# A minibinder for a cyanobacterial NUDIX hydrolase

One lysine stands out at the binding site on this NUDIX hydrolase from Cyanobacteriota: the backbones of three residues in the starting binder all hydrogen bond to it. The binder is a helical protein of 91 residues.

Target sequence: MAKITTLSIPQSAVIPYRIQDGKLEILLITSSGGKRWIIPKGMIEIFMKPHDSAAKEAWEEAGVVGEVSETPIGTYSYKKSGCTFLVEVFALRVDTVFHHWPEAKIRKREWLSYKQAIKRIEESDLKQILLEFPLHIMSV

Starting binder: MRKLTEEQIERRKQYKLYAMALANGFEEEGDYEMAEKIMKLLTYDVDDEVVDLFIDYMGKAQKADDEELKKLEKDFKKKVKKKLKKYEKQQ

Predicted starting complex, target first:
């Protein structure tokens, strides 16, 4: 039996993280309307690799830069307005947190403990990626 | 026939993907007329204004909360209808 192919729109995202006093912390931002806590994500820019596009979103939306993984640590999909989006998720080890950034006026950001970040995220598939996150960042 | 740049070619690929996804989405929501109109637009060799309409809408809509999305969607539907009428009159 042929499977129905789901049309999906590619996006890329990062989980921005740091190790503070031996503890894993995750940076989350609010959605543009301020109602949900999310990770930086967006449409993949033409001629740009997904991980580079995700790092750019982290700068624009969250005001952070650092070292982004070259391969995704997970993927998830979601629907919005009937459209299905497929999100490749990358790890971003944050080196610098800037006080001024492009979307500072419309976004809040918050460093959270690993456990708090999992509770704050509403999407179950993204929660699953977060549950496995320590395994991805502790490998060398 | 004019020659498209690499950027224009890639943006048209994005347009086609976004238009097909949006048509499917409107059909699932029960807006069969809008879904049909978008699919009709896909049969034309559209100009950059139509390409930009879809790319700009998708970029704004994916970031919007529900209330803002309703406003963006209403404006988008009006513009799609207007663009389609333009191409249908040229036949």
């Amino acid at each position: 039996m042929a499977k129905i192919t789901t049309l999906s729109i590619p996006q890329s995202a990062v989980i921005p993280y740091r190790i503070q006093d031996g503890k894993l912390e995750i940076l989350l931002i609010t959605s543009s309307g301020g109602k949900r806590w999310i990770i930086p994500k967006g449409m993949i820019e033409i001629f740009m690799k997904p991980h580079d596009s995700a790092a750019k979103e982290a700068w624009e939306e969250a005001g952070v830069v650092g070292e982004v993984s070259e391969t995704p640590i997970g993927t998830y999909s979601y629907k919005k307005s009937g459209c299905t989006f497929l999100v490749e998720v990358f790890a971003l080890r944050v080196d610098t947190v800037f006080h001024h950034w492009p979307e500072a006026k419309i976004r809040k950001r918050e460093w959270l403990s690993y456990k708090q970040a999992i509770k704050r995220i509403e999407e179950s598939d993204l929660k699953q990626i977060l549950l496995e996150f320590p395994l991805h960042i502790m490998s060398v | 026939m004019r020659k498209l740049t690499e950027e224009q070619i890639e943006r048209r690929k994005q347009y086609k993907l976004y238009a097909m996804a949006l048509a499917n989405g409107f059909e699932e929501e029960g807006d069969y007329e809008m879904a049909e109109k978008i699919m009709k637009l896909l049969t034309y060799d559209v100009d950059d204004e139509v390409v930009d309409l879809f790319i700009d809408y998708m970029g704004k809509a994916q970031k919007a909360d529900d209330e803002e999305l309703k406003k963006l969607e209403k404006d988008f539907k009006k513009k799609v209808k207007k663009k389609l009428k333009k191409y249908e009159k040229q036949q």

All structures here are modeled, so every effect on binding is a prediction rather than a measurement. Each trial mutates the parent, meaning the best binder up to that point.

## Trial 1: Glu28→Lys + Ala64→Lys

Binder Glu28, in helix 1, forms a salt bridge with target Lys79, while the backbone of loop residue Ala64 bonds to the target's central lysine, Lys80. With both mutated, predicted affinity is far lower, and no reliable binding mode emerges. The added positive charges probably repel those lysines.

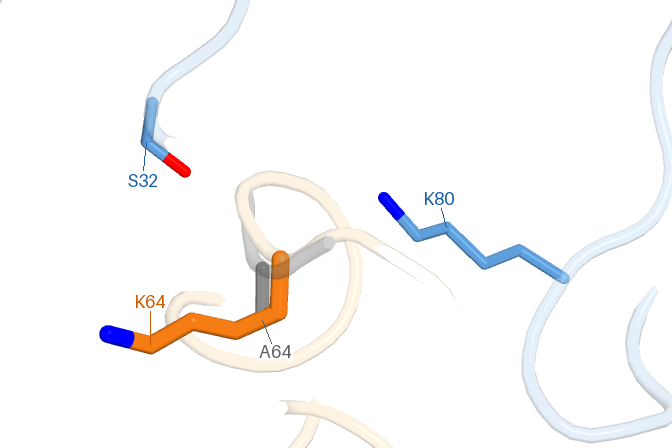
Ala64→Lys beside target Ser32 and Lys80, with the old side chain gray, the new one orange and target residues blue. Only one of the repeated predictions is pictured each time, with dashes for its possible hydrogen bonds; a bond that most other predictions lack is treated as absent in the text.

## Trial 2: Gly25→Pro

Gly25, in helix 1, only grazes target Ser81, Gly82 and Cys83. Proline is predicted to diminish binding. It rests against Gly82, but the binder loses salt bridges to target Lys79 and Glu61 and one hydrogen bond to Lys80. Proline may distort the helix and shift the interface.

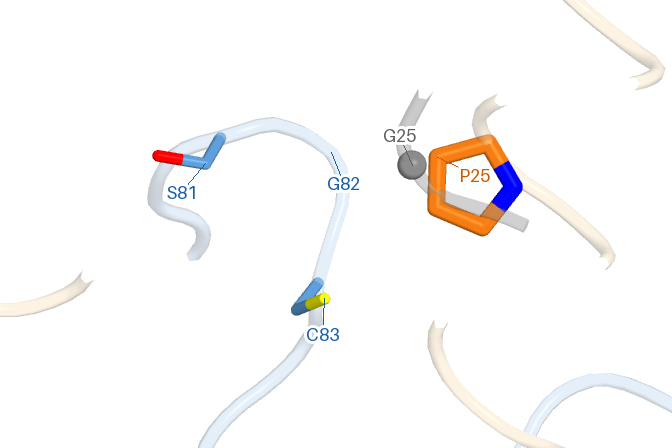
Gly25→Pro with target Ser81, Gly82 and Cys83.

## Trial 3: Gln14→Tyr + Ala61→Glu

Gln14 in helix 1 lies against target Ile46, and Ala61 in helix 3 makes a backbone hydrogen bond to target Lys80. Computed binding goes down sharply, leaving no dependable model of the complex. Either tyrosine's bulk or a partly buried glutamate could be responsible.

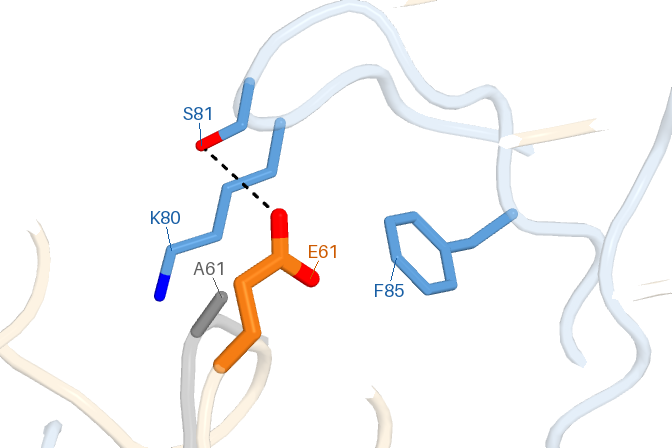
Ala61→Glu near target Lys80, Ser81 and Phe85.

## Trial 4: Leu17→His + Ala21→Ser

Leu17 and Ala21, a turn apart on helix 1, meet target Leu7 and Ile9 respectively. Predicted binding is greatly reduced, and the binder cannot be placed with confidence. Polar side chains likely suit this hydrophobic patch poorly, though the two effects cannot be separated.

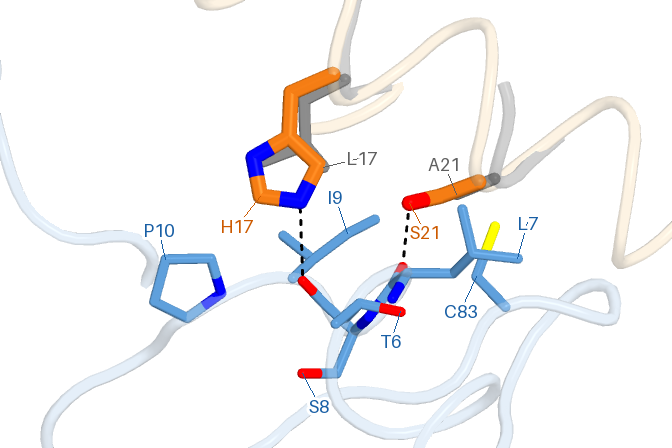
Leu17→His + Ala21→Ser among target residues including Leu7, Ile9 and Cys83.

## Trial 5: Gln62→Met

Gln62, in helix 3, hydrogen bonds to target Gln11, sits against Met43 and Phe85, and holds Lys80 through its backbone. Predicted affinity is lower with methionine. Of these contacts, only the Gln11 bond disappears, which suggests that the glutamine amide supplies something packing alone cannot.

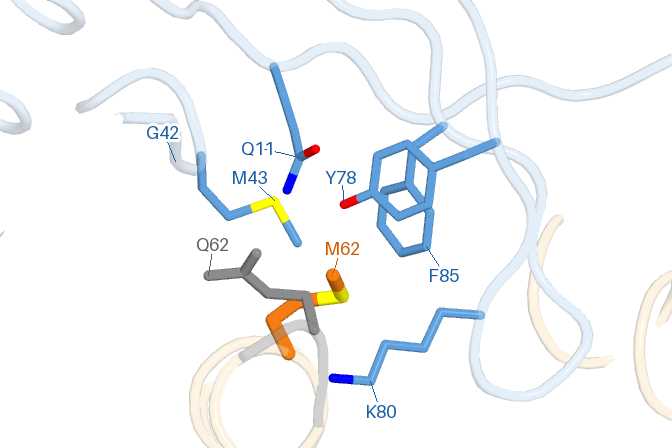
Gln62→Met with target Gln11, Met43, Lys80 and Phe85.

## Trial 6: Tyr18→His

Tyr18, in helix 1, leans on target Ile9 and Met43. Computed binding goes down. Histidine keeps both partners, so the contacts alone do not explain the drop; its smaller, more polar ring may cover them less well.

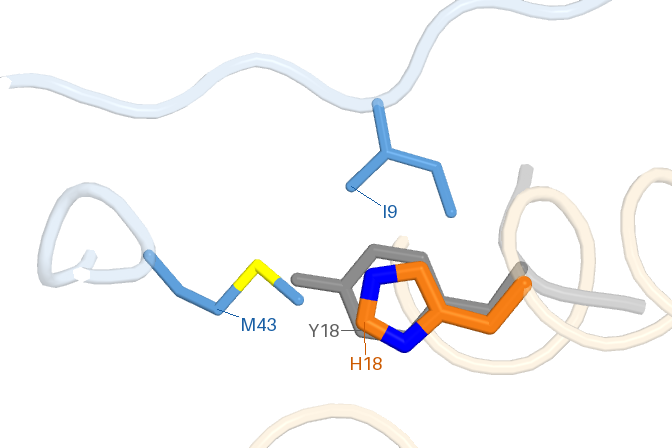
Tyr18→His beside target Ile9 and Met43.

## Trial 7: Leu17→Arg + Glu29→Lys

Leu17 contacts target Leu7, while Glu29, farther along helix 1, brushes target Ser81 and Gly82. The pair is predicted to diminish binding severely, and no convincing complex forms. Arginine may fit the hydrophobic patch badly, or lysine may add unwelcome charge near the target's own lysines.

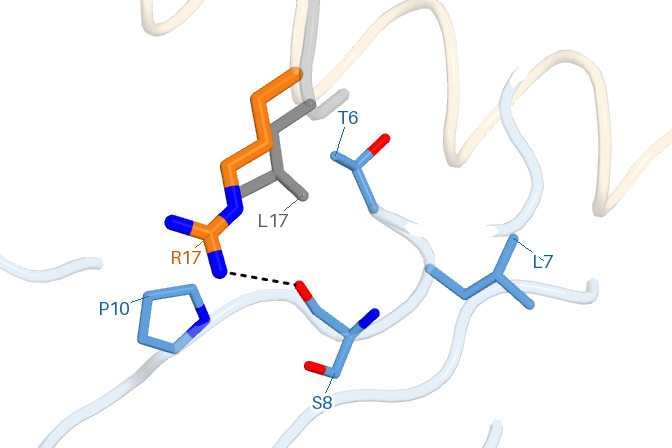
Leu17→Arg with target Thr6, Leu7, Ser8 and Pro10.

## Trial 8: Ala61→Val

Binder Ala61 engages target Lys80 through its backbone. Predicted binding is improved with valine, and this design becomes the parent. The hydrogen bond persists, and binder Met58 gains a contact with target Cys83. A somewhat larger nonpolar side chain may seat helix 3 more snugly.

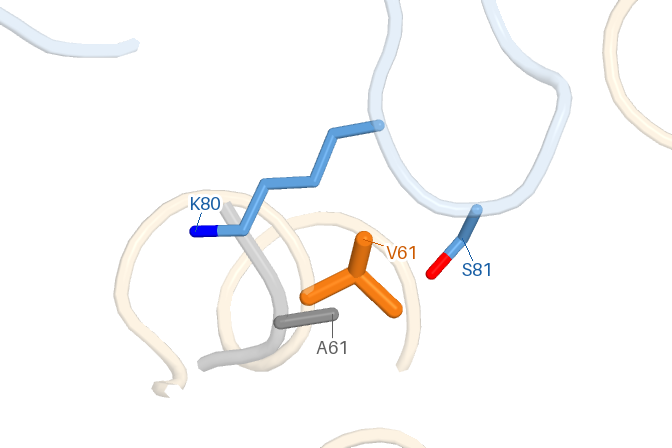
Ala61→Val beside target Lys80 and Ser81.

## Trial 9: Glu28→Lys

Glu28, the partner of target Lys79, now has its charge reversed on its own. Predicted affinity is much lower, with no trustworthy placement of the binder. This mutation is enough for a large loss without Ala64→Lys, probably through repulsion from Lys79.

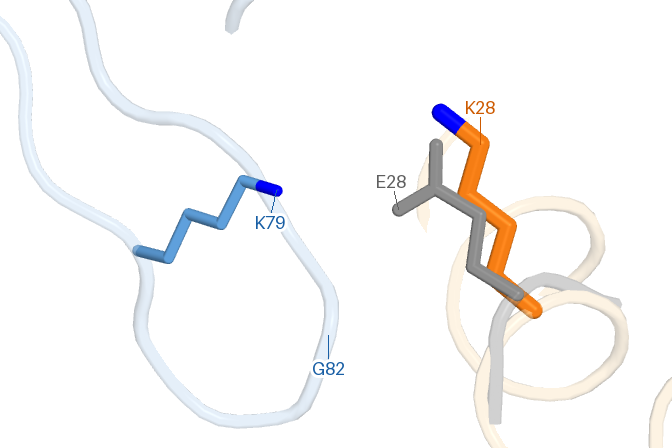
Glu28→Lys near target Lys79 and Gly82.

## Trial 10: Met20→Ile + Val61→Asp

In the parent, Met20 of helix 1 just reaches target Leu7, and the Val61 backbone bonds to target Lys80. Computed binding goes down steeply, and the bound arrangement is uncertain. Together with trial 3, this suggests that binder position 61 tolerates acids poorly despite the nearby lysine, although both trials include a second mutation.

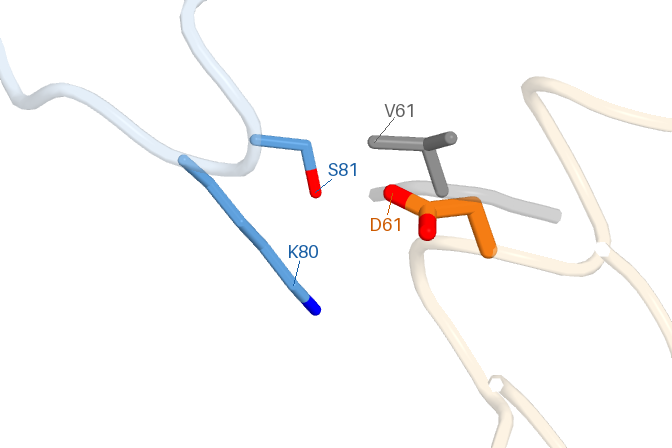
Val61→Asp beside target Lys80 and Ser81.

## Trial 11: Gly25→Ala + Lys70→Glu

Gly25 skims target Gly82, whereas Lys70, in helix 4, has no lasting target contact. Predicted affinity is higher, and both mutations pass into the parent.

Ala25 settles against Gly82, and binder Asp65 gains a hydrogen bond to the backbone of target Gly33, although the salt bridge to target Lys79 lapses. Alanine may fill a small gap while supporting the helix, unlike proline. Glu70 has no steady partner but could complement the site's positive charge. Neither mutation can take the credit alone.

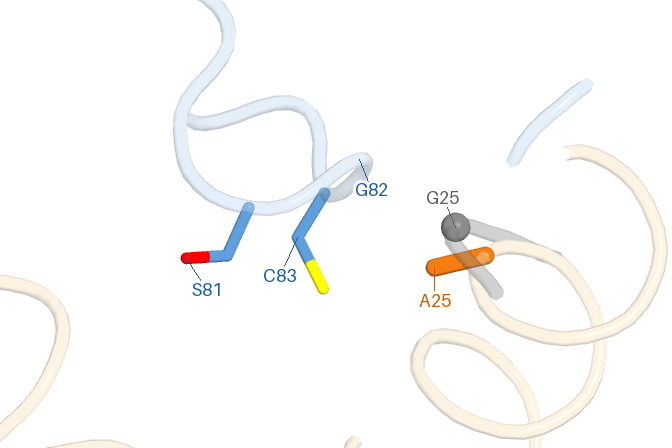
Gly25→Ala with target Ser81, Gly82 and Cys83.

## Trial 12: Ala21→Asp

Ala21 makes light contact with target Leu7, Ile9 and Cys83. With aspartate there, predicted binding is drastically reduced and no credible complex remains. The likely cause is the cost of burying a charge among nonpolar groups.

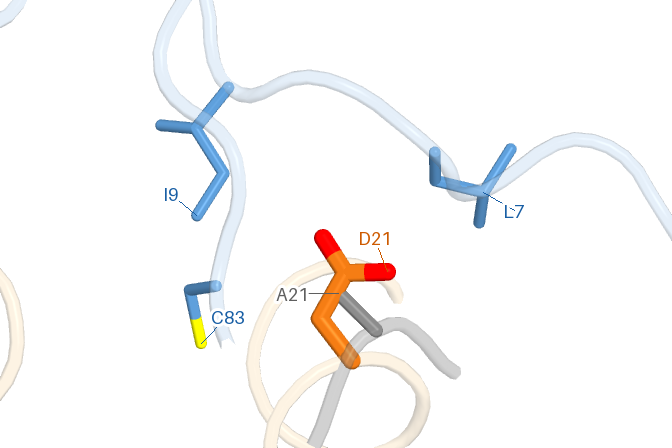
Ala21→Asp among target Leu7, Ile9 and Cys83.

## Trial 13: Tyr18→Trp + Ala25→Thr

Tyr18 covers target Ile9 and Met43, and Ala25 abuts target Gly82. Enlarging both is predicted to diminish binding greatly, leaving the binder's position unresolved. Tryptophan may crowd its neighbors, or branched threonine may not fit against Gly82.

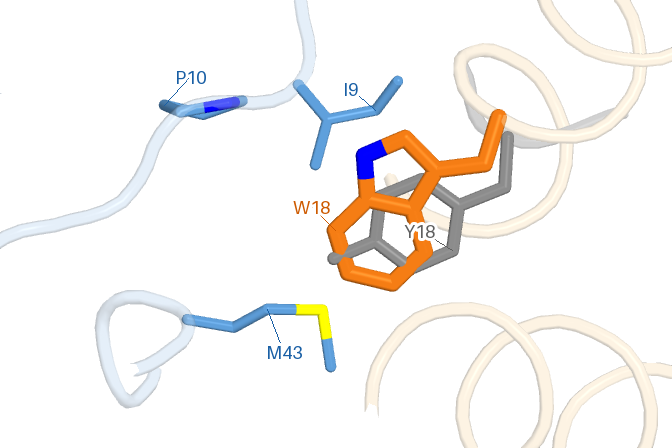
Tyr18→Trp with target Ile9, Pro10 and Met43.

## Trial 14: Met39→Lys + Gly59→Asn

Neither Met39 in helix 2 nor Gly59 in helix 3 touches the target consistently. The pair is predicted to boost binding and is carried forward. Lys39 finds no regular partner, Asn59 grazes target Met43, and binder Glu28 regains its salt bridge to target Lys79. Replacing a flexible glycine may steady helix 3, but the individual contributions are unknown.

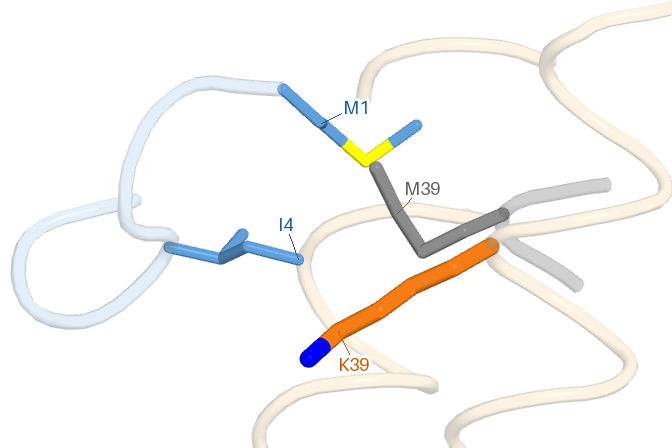
Met39→Lys with target Met1 and Ile4.

## Trial 15: Asp75→Glu

Asp75, in helix 4, has no stable contact with the target. Predicted binding is essentially unchanged, so the parent stays. Glutamate also lacks a partner and keeps the same charge, which probably explains the similar result.

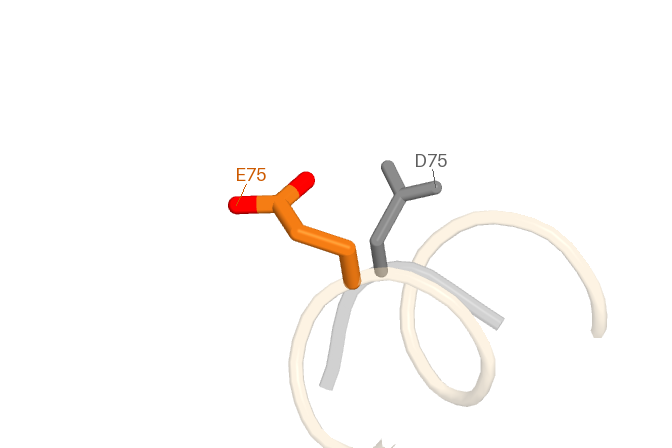
Asp75→Glu, with no target residue close enough to draw.

## Trial 16: Met20→Lys + Tyr32→Lys

Met20 lightly touches target Leu7, and Tyr32, in helix 2, makes no persistent contact. Computed binding stays about level, and neither mutation is kept. Lys20 still brushes Leu7. Binder Asp65 gains a hydrogen bond to target Ser31 while binder Gln14 loses its contact with target Ile46, changes that may offset each other.

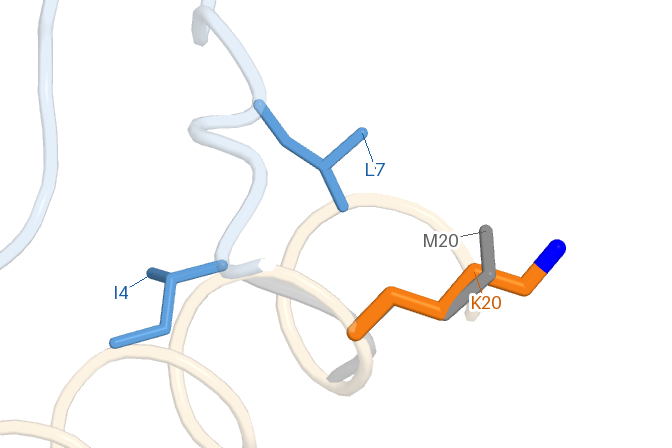
Met20→Lys near target Ile4 and Leu7.

## The final design

The best design is the one from trial 14, carrying Gly25→Ala + Met39→Lys + Gly59→Asn + Ala61→Val + Lys70→Glu. Its predicted affinity is far higher than the starting binder's. The interface is modeled with confidence and also includes a salt bridge from binder Glu67 to target Lys35.

Final binder: MRKLTEEQIERRKQYKLYAMALANAFEEEGDYEMAEKIKKLLTYDVDDEVVDLFIDYMNKVQKADDEELEKLEKDFKKKVKKKLKKYEKQQ

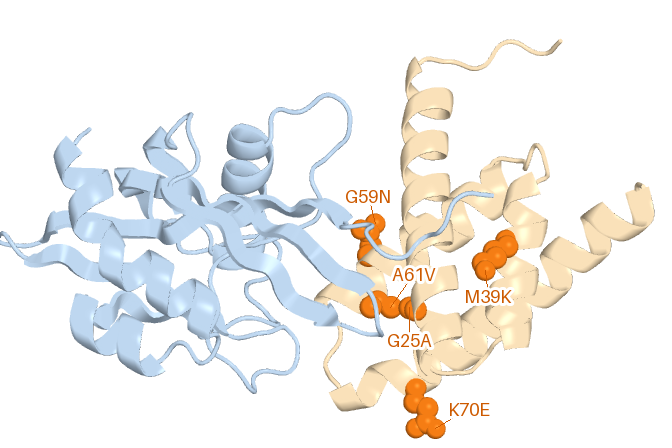
The final complex, with the target pale blue, the binder pale orange and side chains that differ from the start as orange spheres.

## What this target wants

The predictions favor a binder that surrounds target Lys80 with backbone hydrogen bonds from positions 61, 62 and 64. Valine is preferred to alanine at 61. At 62, glutamine offers both packing and a hydrogen bond to target Gln11. Binder Lys63 pairs with target Glu61 and Glu103, though no trial tests it.

On helix 1, the favored face is largely nonpolar: Leu17, Tyr18 and Ala21 cover target Leu7, Ile9 and Met43, and a small Ala25 meets target Gly82. Binder Glu28 supplies an acid opposite target Lys79. Binder positions 20, 32 and 75 appear more permissive.

Single mutations argue against histidine at 18, aspartate at 21, proline at 25, lysine at 28 and methionine at 62. Paired mutations caution, less conclusively, against polar or charged side chains at 17, extra bulk at 14, 18 or 25, acids at 61, and further positive charge near target Lys79 and Lys80.